Substitutions in a minibinder against a halobacterial TATA-box-binding protein

A loop tryptophan, lying near several acidic residues and the face of a β-sheet, distinguished this site on TATA-box-binding protein C from Halobacteria. The binder was a 67-residue helical protein. All structures and binding outcomes below came from computation, not experiment.

Target sequence: MVEIVNIVASGHVGRELDLVALQSDLDAHERVYEPERFPGLQLRFEEGSAVLILYSSGSYSIMGAKSEEELENIYIALSEAVGDLGVDIIDTGKRPEVQNLICRADIRREVDLSALSVGLGLENVEYEPEQSPFLFYWPEELDCLITIPSNGAVSITGIETMGEAEQAFAHLQNRIEELFQQE

Starting binder: NFIEKLLEKAKNAKQVYQAVFAVLLYFTDEEIRENAEYILEKLKELEDSDEDKEKLEFAKEIVKMYL

Co-folded model of the target and the binder:
Amino acid sequence: MVEIVNIVASGHVGRELDLVALQSDLDAHERVYEPERFPGLQLRFEEGSAVLILYSSGSYSIMGAKSEEELENIYIALSEAVGDLGVDIIDTGKRPEVQNLICRADIRREVDLSALSVGLGLENVEYEPEQSPFLFYWPEELDCLITIPSNGAVSITGIETMGEAEQAFAHLQNRIEELFQQE
Amino acid sequence: NFIEKLLEKAKNAKQVYQAVFAVLLYFTDEEIRENAEYILEKLKELEDSDEDKEKLEFAKEIVKMYL
Repeated sequence: MVEIVNIVASGHVGRELDLVALQSDLDAHERVYEPERFPGLQLRFEEGSAVLILYSSGSYSIMGAKSEEELENIYIALSEAVGDLGVDIIDTGKRPEVQNLICRADIRREVDLSALSVGLGLENVEYEPEQSPFLFYWPEELDCLITIPSNGAVSITGIETMGEAEQAFAHLQNRIEELFQQE
Repeated sequence: NFIEKLLEKAKNAKQVYQAVFAVLLYFTDEEIRENAEYILEKLKELEDSDEDKEKLEFAKEIVKMYL
């Protein structure tokens, strides 16, 4: 089973914003604005939630969400908070679009990473066990990076949909079956 | 160092972008911070490609938080 563990998304509220005023007045659990270090207003609407980064252009990013429902809830919270200050984004804003999806899946077996590196093709992998316990694999057939520890709990990054993540996991499972059942 | 080797192994702009997100996921804040300038330079090299600029800007903004 493939599970989402991190979503990076973006959108636009459809108007320019006064971040100094928002830092002062916007109702959120956490507000951080240090423009000398970072130009975005960082917001969390609940303790432990994903962070929303809002820019004066009206663009925003959401990082660390674990579901599309959480993305939608954060956008609603933003819309309500700026709406309470007289900033209406209901018709001008763009809902968050997923930019990067990070998924986890489990092969449910231990894997010999040195053997797997050779089998997957050394030009497609990066594996140095003295520096990292992970094998990094870019399948030629797919647009993703699969990160593989020996315990089989893999991660899939650089994709935008669950379908892509499922395809990557199925690809890896098939390659492992081919490589380790041809004794 | 290994982060540099991983990013140099990527064969095209899209693979560099994918590797950056793997680095953010699997390496410590200190390791990321020590390499943040290098990672940003790799991402800036991609601005001359036909790669998706929105994704590149997101990756750069995330990495800048570690400077």

Substituted residues belong to the binder, and their contact partners to the target.

1. The first round combined Phe2 to Tyr and Leu25 to Tyr. Phe2 lay against Glu126, Glu128, Gln131, Ser132 and Phe136, while Leu25 grazed Ile102 and Ser155. Swapping in the pair was predicted to strengthen binding, and the variant became the current lead. Tyr2 kept the same neighbours, though not a backbone hydrogen bond to Gln131. Tyr25 reached Val5, Asn6 and Ile102, so fuller coverage of the sheet may have helped.

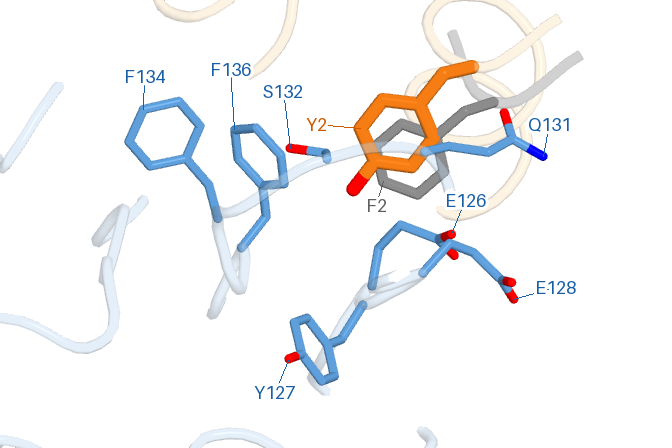
Phe2 to Tyr near target Glu126, Gln131 and Phe136, with the old side chain gray, the new one orange and target residues blue. Dashes in these pictures mark polar contacts in a single prediction; some don't hold up in repeat predictions, and the text doesn't count them.

2. Ala22 to Leu came with Lys60 to Met. Ala22 only brushed Phe136, Leu145, Thr147 and Thr157, and Lys60 had no steady partner. Set against the current lead, the variant was a stronger predicted binder and replaced it. Leu22 packed against Phe136 and Leu145, plausibly filling a hydrophobic gap, while Met60 stayed out of contact.

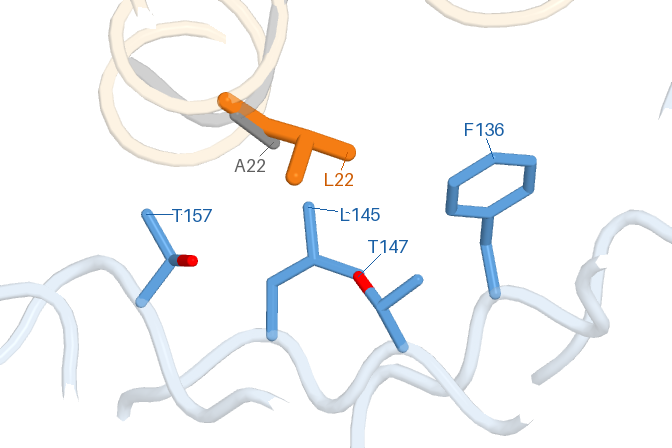
Ala22 to Leu beside target Phe136 and Leu145.

3. Gln15 to His and Tyr17 to His altered the second helix, where Gln15 rested on Trp138 and Tyr17 hydrogen-bonded to the Gln99 backbone. With both present, the modelled hold on the target loosened sharply. His15 still met Trp138, but His17 had no steady contact, probably being too short to reach Gln99. Binder Ala10 also left Trp138.

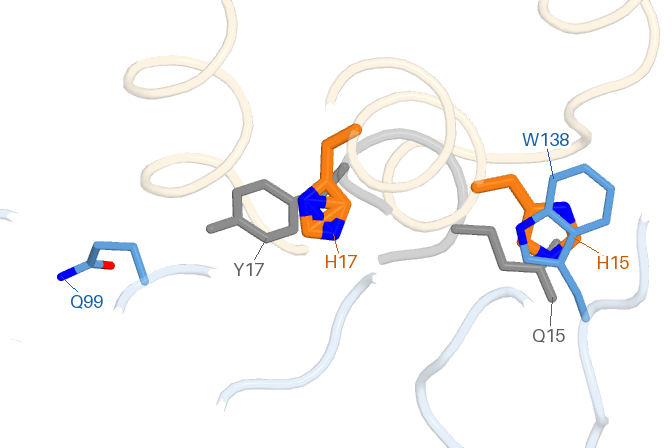
Gln15 to His and Tyr17 to His, with target Trp138 and Gln99.

4. Tyr17 to His was next combined with Tyr25 to Ala and Leu67 to Lys. The tyrosines contacted Gln99 and the Asn6/Ile102 patch, respectively, and Leu67 grazed Arg37. These substitutions left a much weaker predicted binder. His17 barely reached Asn100, and Ala25 retained only Ile102. A new backbone hydrogen bond from Lys67 to Arg37 apparently could not offset removing both tyrosines.

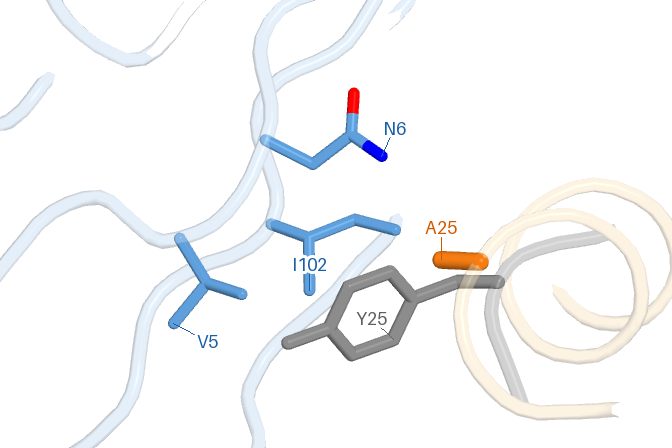
Tyr25 to Ala near target Val5, Asn6 and Ile102.

5. Tyr2 to Phe accompanied Ala19 to Gly. Tyr2 lay along the surface from Glu126 to Phe136, and Ala19 lightly touched Trp138 and Leu145. Relative to the current lead, the variant was computed to bind more weakly. Phe2 lost Glu128, Gly19 lost Trp138, and binder Lys5 and Leu6 stopped packing on Glu126. Either the missing hydroxyl or glycine's poor helix propensity could have been responsible.

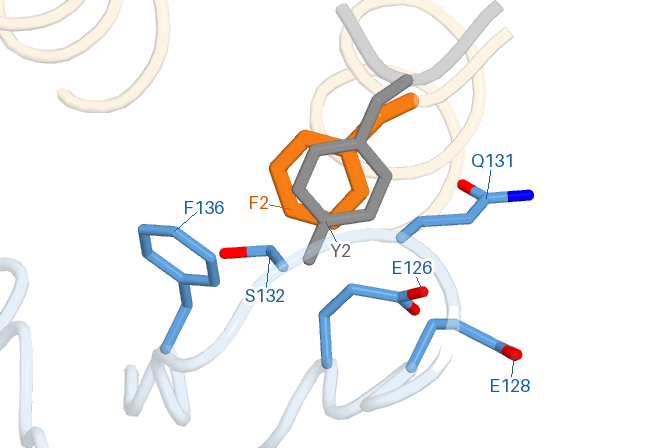
Tyr2 to Phe beside target Glu126, Glu128 and Phe136.

6. This round introduced Lys5 to Asn, Ala19 to Tyr and Tyr25 to Phe. Lys5 packed on Glu126 and formed a salt bridge with Glu128, Ala19 skimmed Trp138 and Leu145, and Tyr25 covered Asn6 and Ile102. Once all three were present, the predicted grip slackened greatly. Asn5 lost the salt bridge, and Phe25 traded Asn6 for Val5. Tyr19 packed on Trp138 and Leu145 and hydrogen-bonded to the tryptophan, but its bulk may have displaced binder Lys9 and Ala10, which both lost contacts.

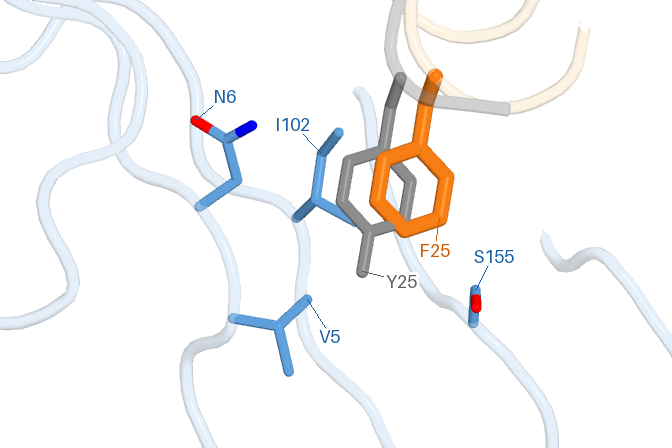
Tyr25 to Phe near target Val5, Asn6 and Ile102.

7. Lys11 to Pro was paired with Phe58 to Glu. Lys11 hydrogen-bonded to Asn124 and the Glu123 backbone, and Phe58 sat on Val8, Ser10, Ser61 and Gln99. The exchange was expected to weaken binding severely. Pro11 gave up both bonds and lay against Trp138, while Glu58 hydrogen-bonded to Ser10 and Gln99. Partly burying a carboxylate near an acidic surface may have been costly, as may stiffening the binder's loop.

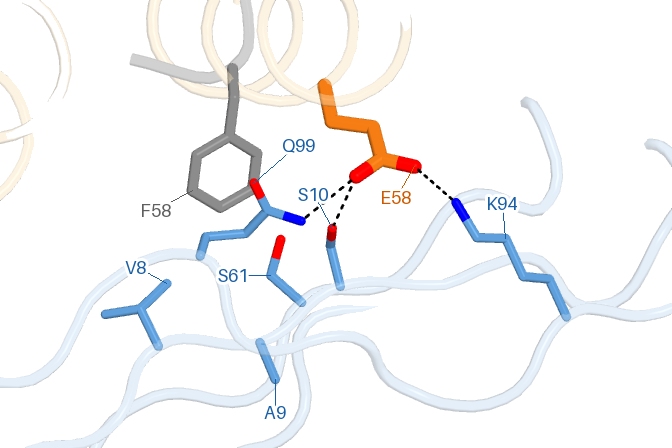
Phe58 to Glu among target Val8, Ser10, Ser61 and Gln99.

8. Leu22 to Ser came with Glu61 to Lys. Leu22 packed against Phe136 and Leu145, and Glu61 brushed Phe38 and Tyr55. The variant was roughly equivalent to the current lead in predicted binding and was not kept. Ser22 hydrogen-bonded to Thr147 and Lys61 rested on Tyr55, perhaps compensating for the lost hydrophobic packing.

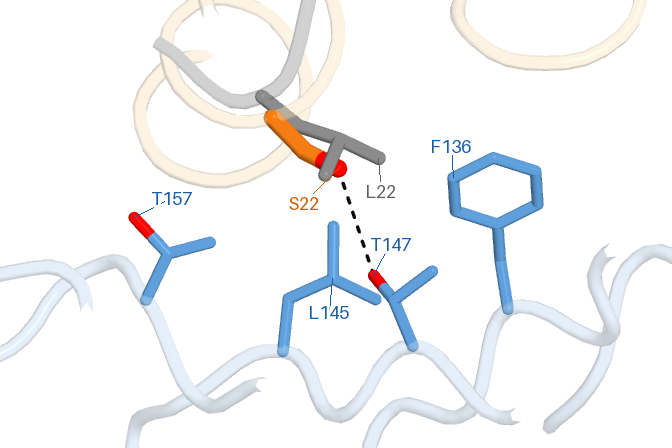
Leu22 to Ser near target Phe136, Leu145 and Thr147.

9. Ala10 to Leu, Gln18 to Val and Leu67 to Gln were made together. Ala10 touched Trp138, Gln18 bonded to the Asp143 backbone and lay on Cys144 and Gly158, and Leu67 grazed Arg37. With this set, the computed hold loosened markedly. Leu10 scarcely met Trp138, Val18 shifted to Leu145 and Thr157 without a hydrogen bond, and Gln67 remained peripheral. Binder Tyr2 and Lys9 also lost contacts, suggesting a disturbed fit around the tryptophan.

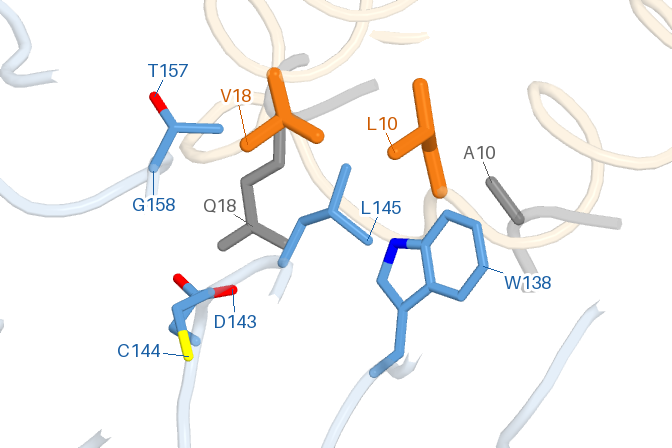
Gln18 to Val and Ala10 to Leu around target Trp138, Asp143 and Leu145.

10. Gln18 to Pro and Tyr25 to Ile replaced the residues contacting Asp143, Cys144 and Gly158, and Asn6 and Ile102, respectively. Swapping them in left predicted binding about the same, and the current lead stood. Pro18 packed on Cys144, Leu145 and Thr157, and Ile25 kept both partners. Neither the Asp143 hydrogen bond nor an aromatic ring at position 25 therefore seemed indispensable.

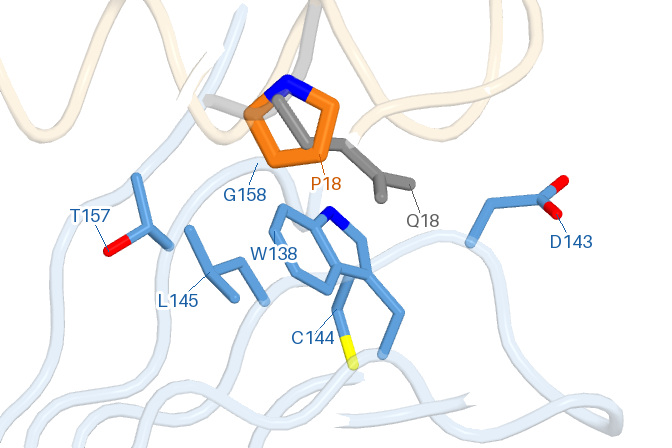
Gln18 to Pro near target Asp143, Cys144, Leu145 and Thr157.

11. Gln18 to Leu, Ala19 to Met and Tyr26 to Phe followed. Gln18 bonded to the Asp143 backbone, Ala19 brushed Trp138 and Leu145, and Tyr26 hydrogen-bonded to Ser155. Compared with the current lead, this was a far weaker modelled binder. Leu18 and Phe26 kept their packing but lost the hydrogen bonds. Met19 pressed on Trp138 and Leu145 while binder Ala10 left Trp138, as in round 6, again suggesting crowding.

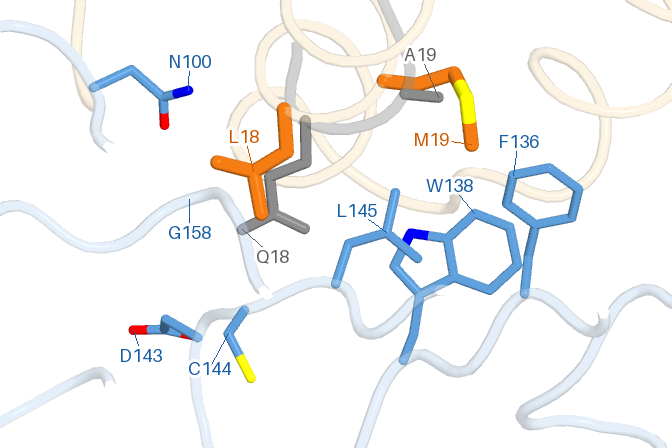
Gln18 to Leu and Ala19 to Met beside target Trp138, Cys144 and Leu145.

12. Glu37 to Asp and Tyr38 to Phe, both in the third helix and without steady target contacts, accompanied Phe58 to Val. Phe58 covered Val8, Ser10, Ser61 and Gln99. With all three present, the predicted hold tightened, and the variant became the current lead. Val58 only skimmed those residues, and binder Asp37 and Phe38 made no steady contact. Binder Gln18 gained Leu145 and a hydrogen bond to Trp138. The smaller valine may have let the binder settle differently, but no substitution was isolated.

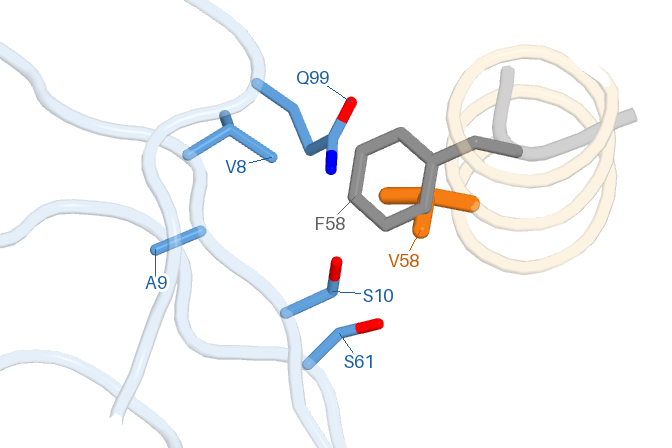
Phe58 to Val over target Val8, Ser10, Ser61 and Gln99.

13. Tyr26 to Leu was combined with Lys55 to Phe. Tyr26 packed on Thr147 and hydrogen-bonded to Ser155, while Lys55 bonded to the Gln99 backbone and formed a salt bridge with Glu160. Introducing the pair was predicted to weaken binding greatly. Leu26 moved to Phe134 and Phe136, and Phe55 merely rested on Gln99. Losing three polar interactions, including the charge pairing, was a likely cause.

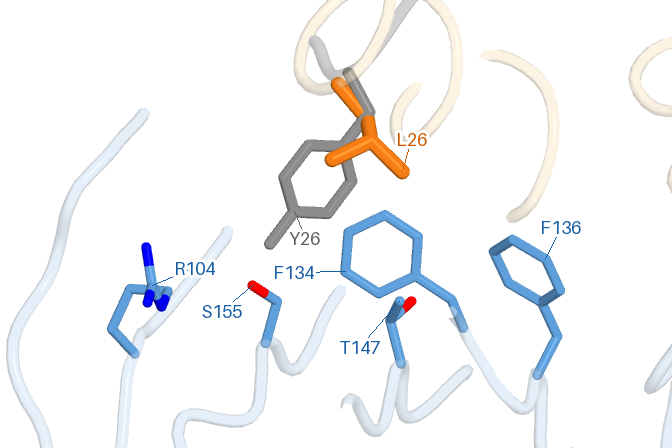
Tyr26 to Leu among target Phe134, Phe136, Thr147 and Ser155.

14. Lys14 to Gln, Glu61 to Lys and Ile62 to Leu affected a salt bridge with Asp143, packing on Tyr55 and packing on Met63, respectively. The variant roughly matched the current lead in computed binding and was set aside. Gln14 still touched Asp143, Lys61 kept Tyr55, and Leu62 added Val8. Binder Gln18 gained a hydrogen bond to Asp143, possibly offsetting the lost salt bridge.

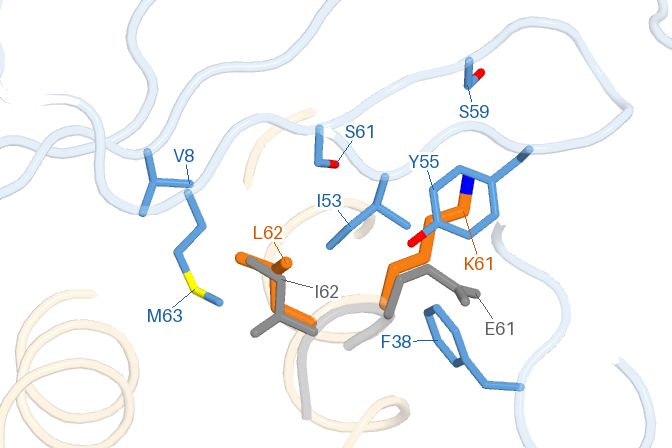
Ile62 to Leu and Glu61 to Lys near target Val8, Tyr55 and Met63.

15. Tyr25 to Leu came with Leu67 to Met. Tyr25 covered Val5, Asn6 and Ile102, and Leu67 grazed Arg37. With both in place, the expected hold loosened. Leu25 exchanged Val5 for Val8, and the new residues made backbone hydrogen bonds to Asn6 and Arg37, respectively. Binder Leu6, Lys9 and Tyr26 each lost a contact. Together with round 1, this suggested that tyrosine suited position 25 better than leucine.

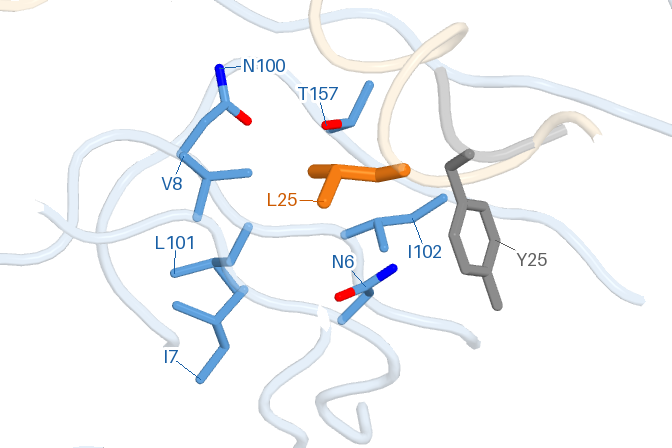
Tyr25 to Leu near target Asn6, Val8 and Ile102.

16. Tyr26 to Phe was paired with Leu67 to Phe. Tyr26 contacted Thr147 and hydrogen-bonded to Ser155, and Leu67 barely met Arg37. The substitutions left predicted binding essentially unchanged and were not adopted. Phe26 packed on Phe134 instead, and Phe67 had no steady partner. The hydroxyl thus appeared dispensable, hinting that the loss in round 11 arose at position 18 or 19.

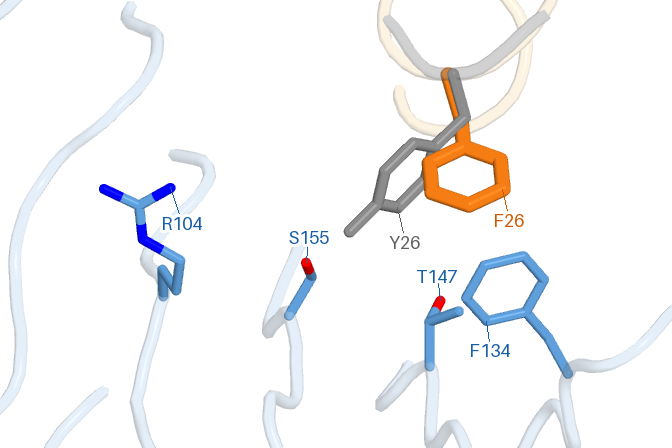
Tyr26 to Phe near target Phe134, Thr147 and Ser155.

The best design came from round 12 and carried Phe2 to Tyr, Ala22 to Leu, Leu25 to Tyr, Glu37 to Asp, Tyr38 to Phe, Phe58 to Val and Lys60 to Met. It was predicted to bind far better than the starting design, with a confidently modelled interface.

Final binder: NYIEKLLEKAKNAKQVYQAVFLVLYYFTDEEIRENADFILEKLKELEDSDEDKEKLEVAMEIVKMYL

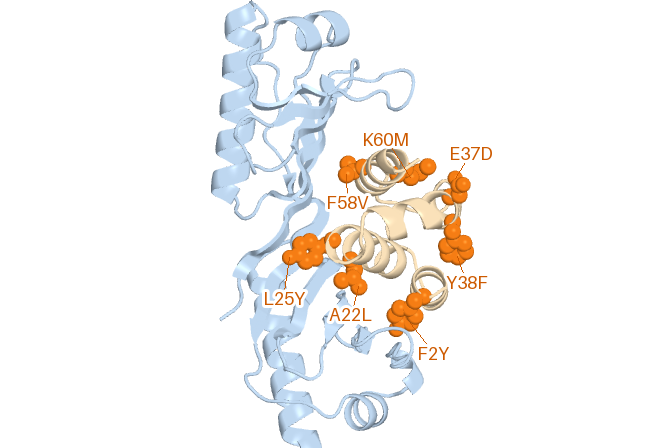
The final complex, with the target pale blue, the binder pale orange and side chains that differ from the start as orange spheres.

Although substitutions were never tested singly, the predictions favored surrounding target Trp138 with binder Leu6, Lys9, Gln15 and Gln18, while keeping alanine at positions 10 and 19. On the sheet, they favored leucine at 22 against Phe136 and Leu145 (serine was tolerated), tyrosine at 25 over Val5, Asn6 and Ile102, and an aromatic ring at 26. Binder Val58 was the preferred choice near Val8, with hydrophobic residues at 62 and 65 covering Met63. Along the acidic edges, they favored Tyr2 and lysines at 5 and 55, which paired with target Glu128 and Glu160. Changes to avoid, judging by the weaker predicted binders that carried them, included bulk or glycine at 19, histidine in place of Tyr17, valine or leucine at 18, proline at 11 and glutamate at 58.